Designing an antibody Fv against a RES family NAD+ phosphorylase

The target was a RES family NAD+ phosphorylase from Planctomycetota, possibly one domain of the full protein.

Target sequence: MLTPQAFSGTTYRSCTPSYATETDLVTGEGSKLHGARWNPKGIDVVYAADSPETAMAESLAHYRYFSIPVQSAMPRVFVAIALKLKCVVDLRESKVRQRLHVSNDTMITIDWRNEVKAGVLPVTQAIGQAAFAAGVEGIIVPSAAQSDGFNMLVFPASLKKGSKIQVLNADSLGSP

Starting Fv: VH: EVQLVESGGGLVQPKGSLKLSCAASGFTLKYYQMNWVRQAPGKGLEWVARIKTKASSYVTYYADSVKDRFTISRDDSQSMLYLQMNNLKTEDTAMYYCVRENGEYWGQGTSVTVSS VL: DIQMTQSPASLSASVGETVTITCRASGNVYLMLAWFQQKQGKSPQLLVYNADWLQDGVPSRFSGSGSGTQYSLKINSLQPEDFGSYYCQHNYKNVSTFGGGTKLEIK

Folding the sequences together gives this model.
């Protein structure tokens, strides 16, 4: 595939208080059960944003897609998740996108939910599935909801010896 | 390889102005928040300012000692970080470092001397 | 703003000794605490981040610990290259603060 690289940094999730201590913070169980933009059902993937602002935008975009009032998204708790990963593929790099035959526009505009509904495997899910099968620990993808934001997608089942994932604070953290 | 190279330091009189630059290479600047940190001769480290990414609306933060006198800015297309320093005081005399996000990379620093 | 009180301000030790440097924060910094080493005439270098995560390339004789408001850096079996200045820094919320520093000198 592509040459993987290391990643070390703090990432963020935005959730309602009822989910702040639940199992999905570092396990990926929610995305496994329902699928998400970058994974079909059946793969544990933790989605974590580059900033609290990106995490909020991703959450609100979900509500907008389903026409749910944003008041229903509130209140929000921000969870800081520290990561140290050895084997990450970065789709923000143009050479990576060229190798995968996917455009930045496709990655952020694809209506993956409608494609799944129609029985089609979205190209984003195909890429996530291939990355998991290749044994990489994560992929960096552009945020569809926040300009120049990104998500780190972590595959917990693929974590290597010495790699780390740690929740720092479930309370509102402000900025990183 | 990641490199941060500061420039623009020098000798300046009190109440004067100076603009520092930091050229970034070996990584994509726009994905990282950036900092300036300074060290007066013989003294410890002092965090000066931070600028976040475009995804965080380029929000800036300053130490109280420099607030309203210094302005941090960035040009992601040119991989440059800046510090505009106005109304300089003798206590601003220091080595100024460009620092990536969490301190994992530091430049070699540029020296600023404020003296009458 | 959260203030960092670092102690001791200076420390003399011999090669082979074990030393501990501490930082106390005026409020909870939630493990968002880093340690830096600065050798004379050089830029600081990151040793430990997130309280106890060792930066790549840093010898395992360095270790961090702590939580809440109290944090420590331990250096086992000091080597000649370990002498210099050490700083803690918090990165909690919008403003960052360094400790006052510890100068580690050879006895």
């Amino acid at each position: 595939m592509l040459t993987p690289q290391a990643f070390s940094g703090t990432t963020y999730r935005s959730c309602t208080p009822s989910y702040a201590t639940e199992t999905d913070l570092v396990t990926g169980e929610g995305s496994k059960l329902h699928g998400a933009r970058w994974n079909p059902k059946g793969i544990d993937v933790v989605y974590a944003a580059d900033s609290p602002e990106t995490a909020m935008a991703e959450s609100l975009a979900h509500y907008r897609y389903f026409s749910i009032p944003v008041q229903s998204a509130m209140p929000r708790v921000f969870v800081a998740i520290a990561l140290k990963l050895k084997c990450v593929v970065d789709l923000r790099e143009s050479k990576v996108r060229q190798r995968l035959h996917v455009s930045n526009d496709t990655m952020i505009t694809i209506d993956w939910r409608n494609e799944v509904k129609a029985g089609v495997l979205p190209v984003t899910q195909a890429i996530g599935q291939a990355a998991f099968a290749a044994g990489v620990e994560g992929i960096i993808v552009p945020s569809a909801a926040q300009s120049d934001g990104f998500n780190m997608l972590v595959f917990p089942a693929s974590l290597k010896k010495g790699s780390k994932i740690q929740v720092l604070n479930a309370d509102s953290l402000g900025s990183p | 390889e990641v490199q941060l190279v500061e420039s623009g330091g020098g000798l300046v009189q009190p109440k004067g102005s100076l603009k520092l630059s930091c050229a970034a290479s070996g990584f994509t600047l726009k994905y990282y928040q950036m900092n300036w940190v300074r060290q007066a001769p013989g003294k410890g480290l002092e965090w000066v300012a931070r600028i976040k990414t475009k995804a965080s609306s380029y929000v800036t933060y300053y130490a109280d000692s420099v607030k309203d006198r210094f302005t941090i800015s960035r040009d992601d297309s040119q991989s440059m970080l800046y510090l505009q320093m106005n109304n300089l005081k003798t206590e601003d005399t220091a080595m100024y470092y460009c620092v990536r996000e969490n301190g994992e990379y530091w430049g070699q620093g540029t020296s600023v001397t404020v003296s009458s | 703003d959260i203030q960092m009180t670092q102690s001791p301000a200076s420390l003399s030790a011999s090669v082979g000794e074990t030393v501990t440097i501490t930082c106390r924060a005026s409020g909870n910094v939630y493990l968002m605490l880093a340690w830096f080493q600065q050798k004379q005439g050089k830029s600081p270098q990151l040793l430990v981040y997130n309280a106890d995560w060792l930066q790549d390339g840093v010898p395992s004789r360095f270790s961090g610990s702590g939580s809440g408001t109290q944090y420590s850096l331990k250096i086992n079996s000091l080597q000649p290259e370990d002498f210099g200045s050490y700083y803690c820094q918090h990165n909690y919320k919008n403003v960052s603060t360094f400790g006052g520093g510890t100068k580690l000198e050879i006895k």

The site combined a polar, largely acidic patch around target D50, E53 and Q146 to G149 with a strand surface bearing A82, K84, Q166 and L168. Numbering is sequential along each chain. All structures and binding outcomes here were computational estimates, and none was measured.

The first variant carried heavy A55S in CDR-H2. The alanine had no contacts to assign, since the starting Fv could not be placed reliably on the target. With serine swapped in, the Fv ended up a far stronger predicted binder. Heavy S55 hydrogen bonded to target D50 and made a backbone hydrogen bond with target Q146, so a small hydroxyl probably suited this acidic spot. This became the parent sequence.

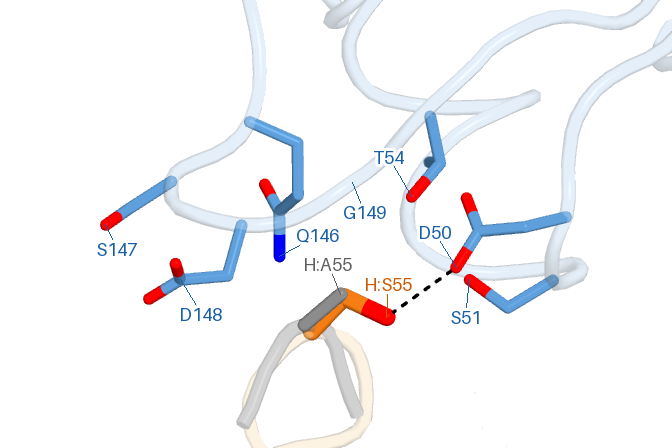
Heavy A55S near target D50 and Q146, with the old side chain gray, the new one orange and target residues blue. Throughout, dashed lines are the polar contacts of just the one model drawn; the text counts only contacts that most of the models share.

Light Y30D replaced a CDR-L1 tyrosine lying against target N169, D171 and S172. When the parent took on this change, the result was a large loss of predicted binding. No dependable pose remained. Losing the ring or adding charge may have been costly in this particular background.

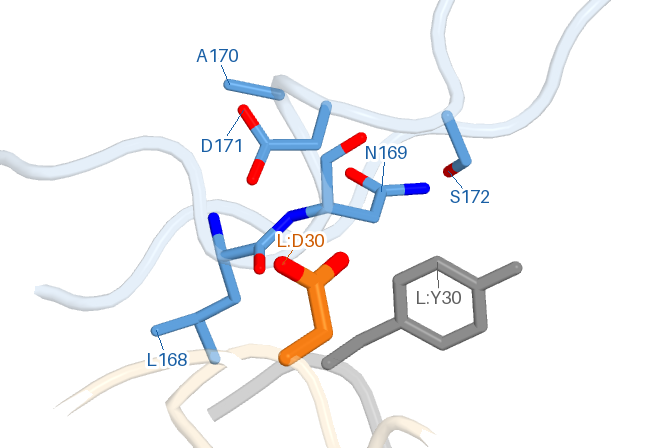
Light Y30D beside target N169, D171 and S172.

Light N50D altered a CDR-L2 asparagine resting on target L168. The variant showed much poorer predicted binding and could not be positioned with confidence. Aspartate is nearly the same shape, so the likely problem was a charge next to leucine.

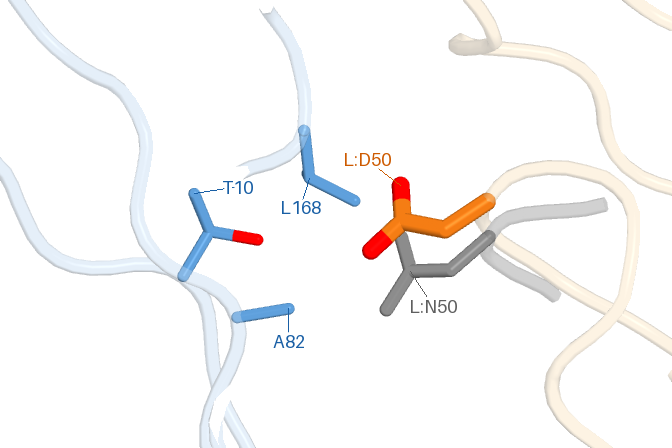
Light N50D, overlaid on the parent pose, near target T10, A82 and L168.

Light Y49L and W53L came together. The framework tyrosine had hydrogen bonded to target S8, while the CDR-L2 tryptophan covered target A82, L83, K84, K164 and Q166, hydrogen bonding to the last. In the model, this variant seemed to bind far less strongly than the parent, and its placement became uncertain. Leucine offers neither a broad ring nor a side-chain hydrogen bond, so either change could have been responsible.

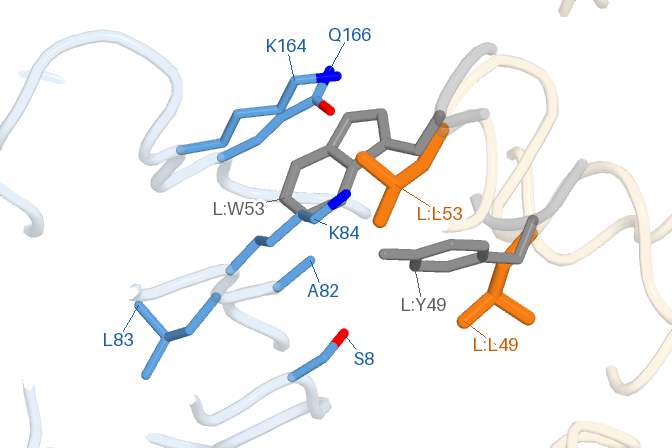
Light Y49L and W53L, overlaid on the parent pose, near target S8, K84 and Q166.

Heavy S56N changed a CDR-H2 serine that hydrogen bonded to target E53. Predicted binding afterward was sharply reduced, with no convincing pose. Asparagine can also donate hydrogen bonds, which suggested a problem of size or geometry.

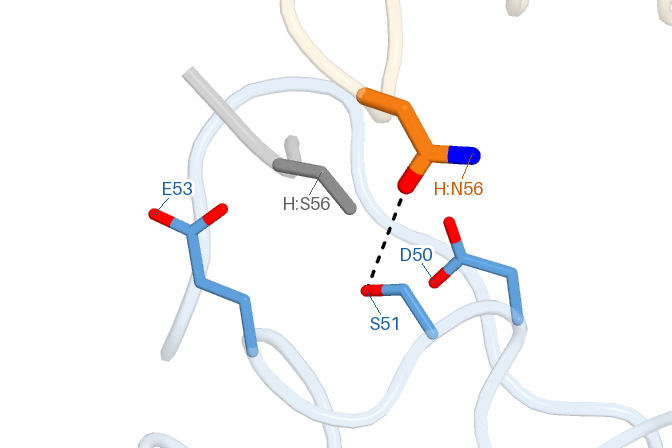
Heavy S56N beside target D50, S51 and E53.

Heavy K30R in CDR-H1 was paired with heavy E104Q in CDR-H3, where neither original residue touched the target consistently. What the pair did, basically, was boost predicted binding. Heavy R30 formed a salt bridge with target D148, while heavy Q104 still lacked a steady partner. Arginine's broad charged group was the plausible contributor, though neither change was tested alone. Both joined the parent sequence.

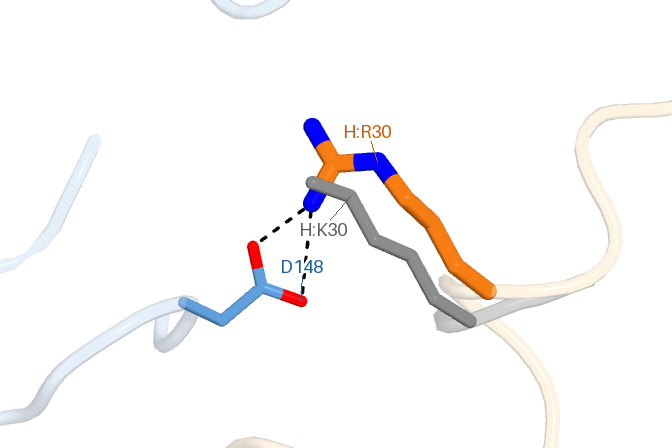
Heavy K30R beside target D148.

The next variant combined heavy T53I, heavy S55D and light Y30F. The threonine had grazed target D50, the serine had bonded to target D50 and Q146, and the tyrosine had met target N169, D171 and S172. With these swapped in, the Fv ended up a far weaker predicted binder, lacking a reliable pose. Repulsion between the new aspartate and target D50 was a reasonable suspect, but the effects could not be separated.

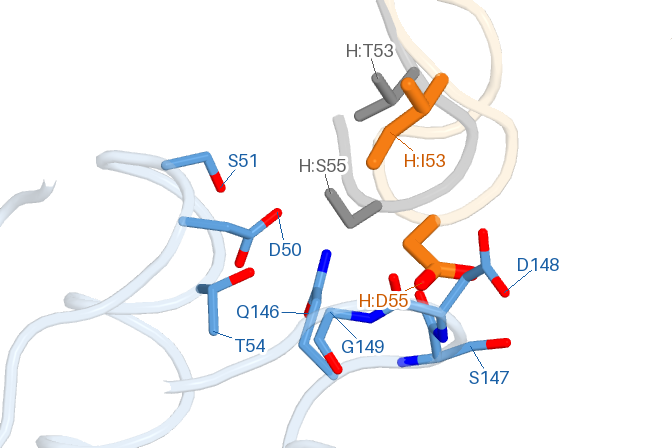
Heavy S55D and T53I, overlaid on the parent pose, near target D50, Q146 and D148.

Heavy S55Q and light W53M replaced that same serine and the tryptophan spanning the target strands around K84 and Q166. Taking on both resulted in a steep loss of modelled binding, and no trustworthy arrangement emerged. Glutamine may have been too long for the serine's niche, and methionine may have been a poor substitute for a flat, hydrogen-bonding ring.

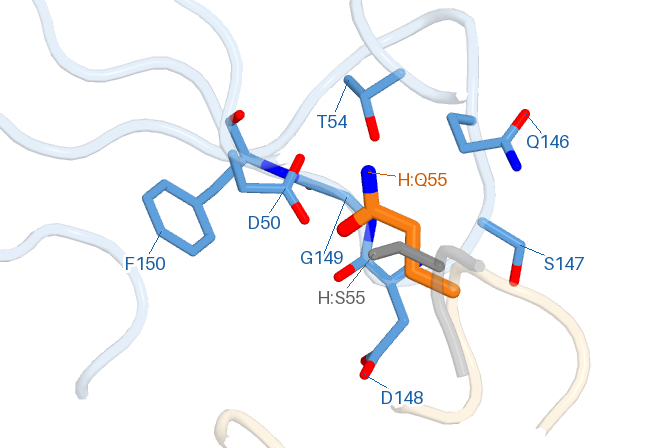
Heavy S55Q, overlaid on the parent pose, near target D50, Q146 and F150.

Light L31N and M32I changed two CDR-L1 residues nestled against target L168. This variant showed far poorer computed binding. Light N31 only brushed target Q166 and L168, and light I32 scarcely reached that leucine. Light L54 gained a backbone hydrogen bond with target K84, apparently too little to offset the looser hydrophobic packing.

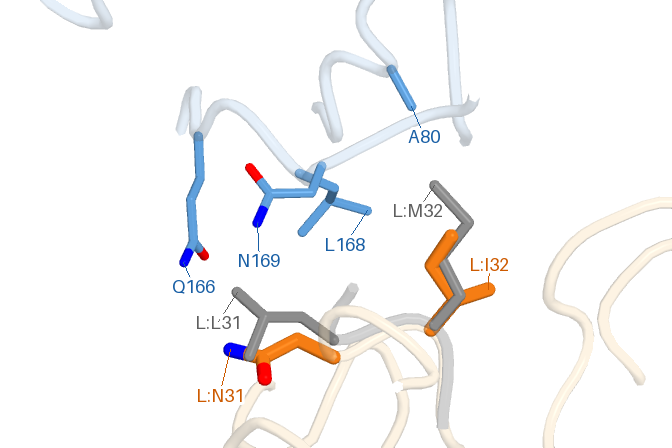
Light L31N and M32I near target Q166 and L168.

Light Y30R, L31Q and N50F replaced the tyrosine on the target N169 loop and two residues touching target L168. The variant seemed, by prediction, to bind much less strongly than the parent. Light R30 kept only target N169, and light Q31 skimmed target Q166. Light F50 spread over target G9, T10, A82 and L168, and light L54 again made a backbone hydrogen bond with target K84. Losing light L31 may have outweighed these gains, although no variant isolated it.

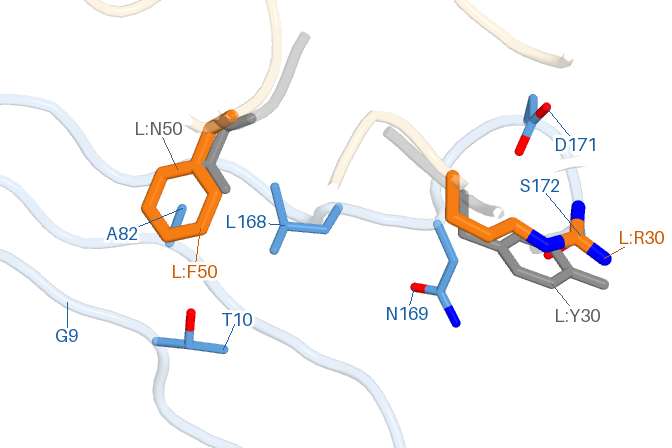
Light N50F and Y30R near target T10, A82, L168 and N169.

Heavy K52S changed a CDR-H2 lysine with no lasting target contact, and the accompanying light D56T changed a CDR-L2 aspartate salt-bridged to target K84. Expected binding afterward was greatly reduced, and the pose was unresolved. Loss of the charge pair was the simplest explanation, though the heavy-chain lysine might have supported its own loop.

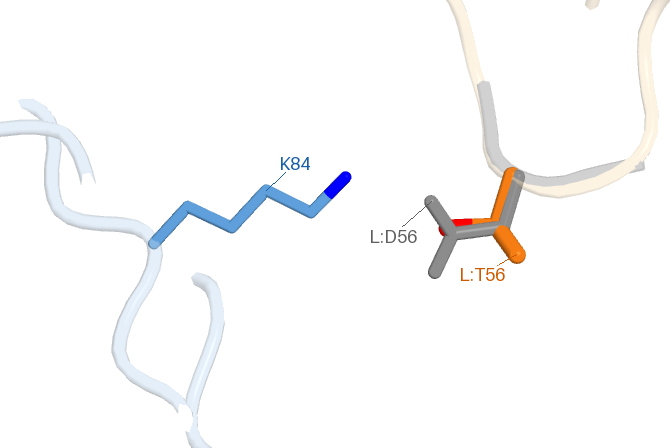
Light D56T, overlaid on the parent pose, beside target K84.

Light Q55E altered a CDR-L2 glutamine with no regular partner on the target. Basically, it left predicted binding about where it was. The glutamate found no partner either, which probably explained the result, and the parent sequence stayed unchanged.

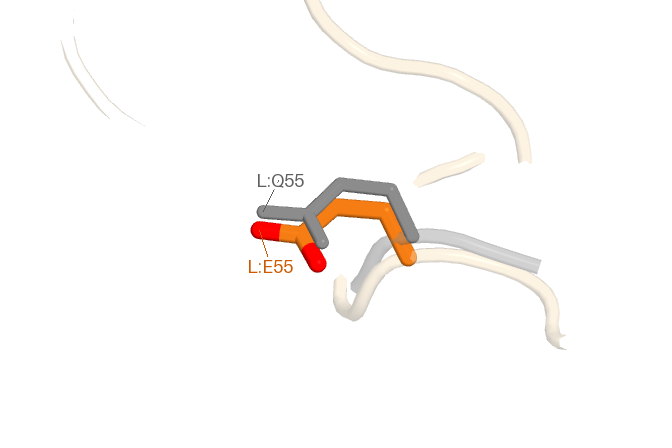
Light Q55E, with no target residue close enough to draw.

Heavy L29F in CDR-H1 was then combined with light Y30D and Q55E. Of the old residues, only the tyrosine steadily touched the target, at N169, D171 and S172. With all three swapped in, the Fv ended up a stronger predicted binder and became the parent sequence. Light D30 rested against target N169 alone, and the other two made no persistent contact. The contacts did not explain the gain. Since light Y30D alone had fared badly in an earlier parent, its effect appeared to depend on the surrounding sequence.

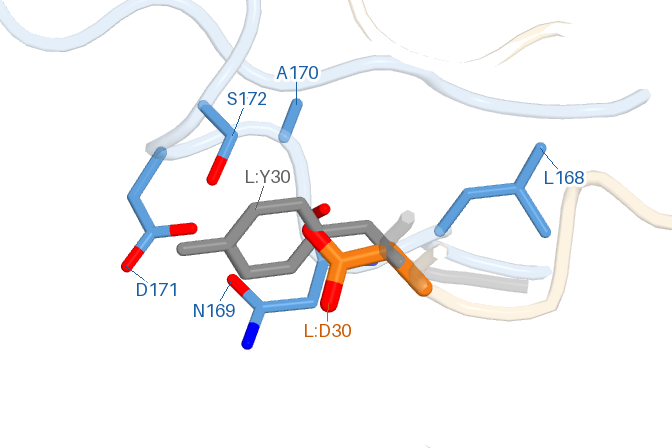
Light Y30D near target L168 through S172.

Heavy S56K came with light K93L and N94F in CDR-L3. The serine had hydrogen bonded to target E53, whereas the light residues had no stable contacts. Taking on these changes resulted in a large loss of predicted binding, with no credible pose. Lysine's charge should complement glutamate, so its length may have been the trouble, or the light changes may have disturbed their loop.

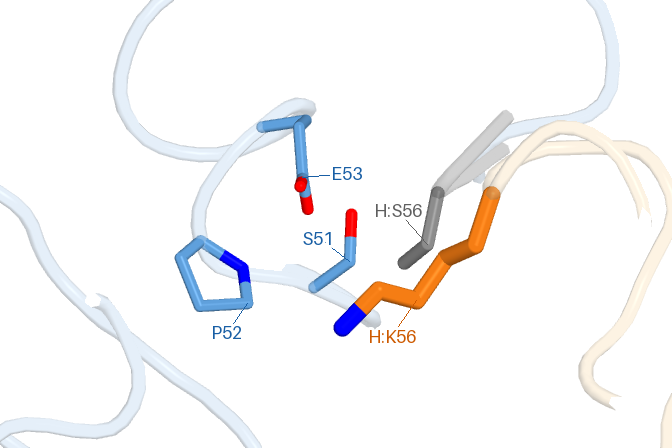
Heavy S56K beside target S51, P52 and E53.

The best design overall carried heavy L29F, K30R, A55S and E104Q with light Y30D and Q55E. It had a confidently modelled interface and far better predicted binding than the start.

Final Fv: VH: EVQLVESGGGLVQPKGSLKLSCAASGFTFRYYQMNWVRQAPGKGLEWVARIKTKSSSYVTYYADSVKDRFTISRDDSQSMLYLQMNNLKTEDTAMYYCVRENGQYWGQGTSVTVSS VL: DIQMTQSPASLSASVGETVTITCRASGNVDLMLAWFQQKQGKSPQLLVYNADWLEDGVPSRFSGSGSGTQYSLKINSLQPEDFGSYYCQHNYKNVSTFGGGTKLEIK

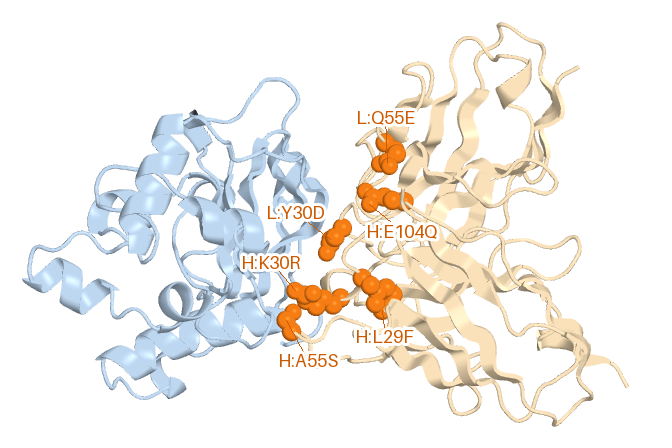
The final complex, with the target pale blue, the binder pale orange and side chains differing from the start as orange spheres.

On the heavy chain, the predictions favored small hydroxyls at positions 55 and 56, facing target D50 and E53, and probably arginine at 30 for target D148. Heavy Y31 and K54 added packing against target R92 and D148, respectively. On the light chain, they favored uncharged L31, M32 and N50 around target L168, hydrogen-bonding aromatics at 49 and 53 over the strands, and aspartate at 56 for target K84, though most of that evidence came from combined changes. Light position 30 accepted aspartate only alongside other changes. The things to avoid were larger or charged replacements for the two heavy serines, a negative charge at light 50, and thinner packing on the target strands.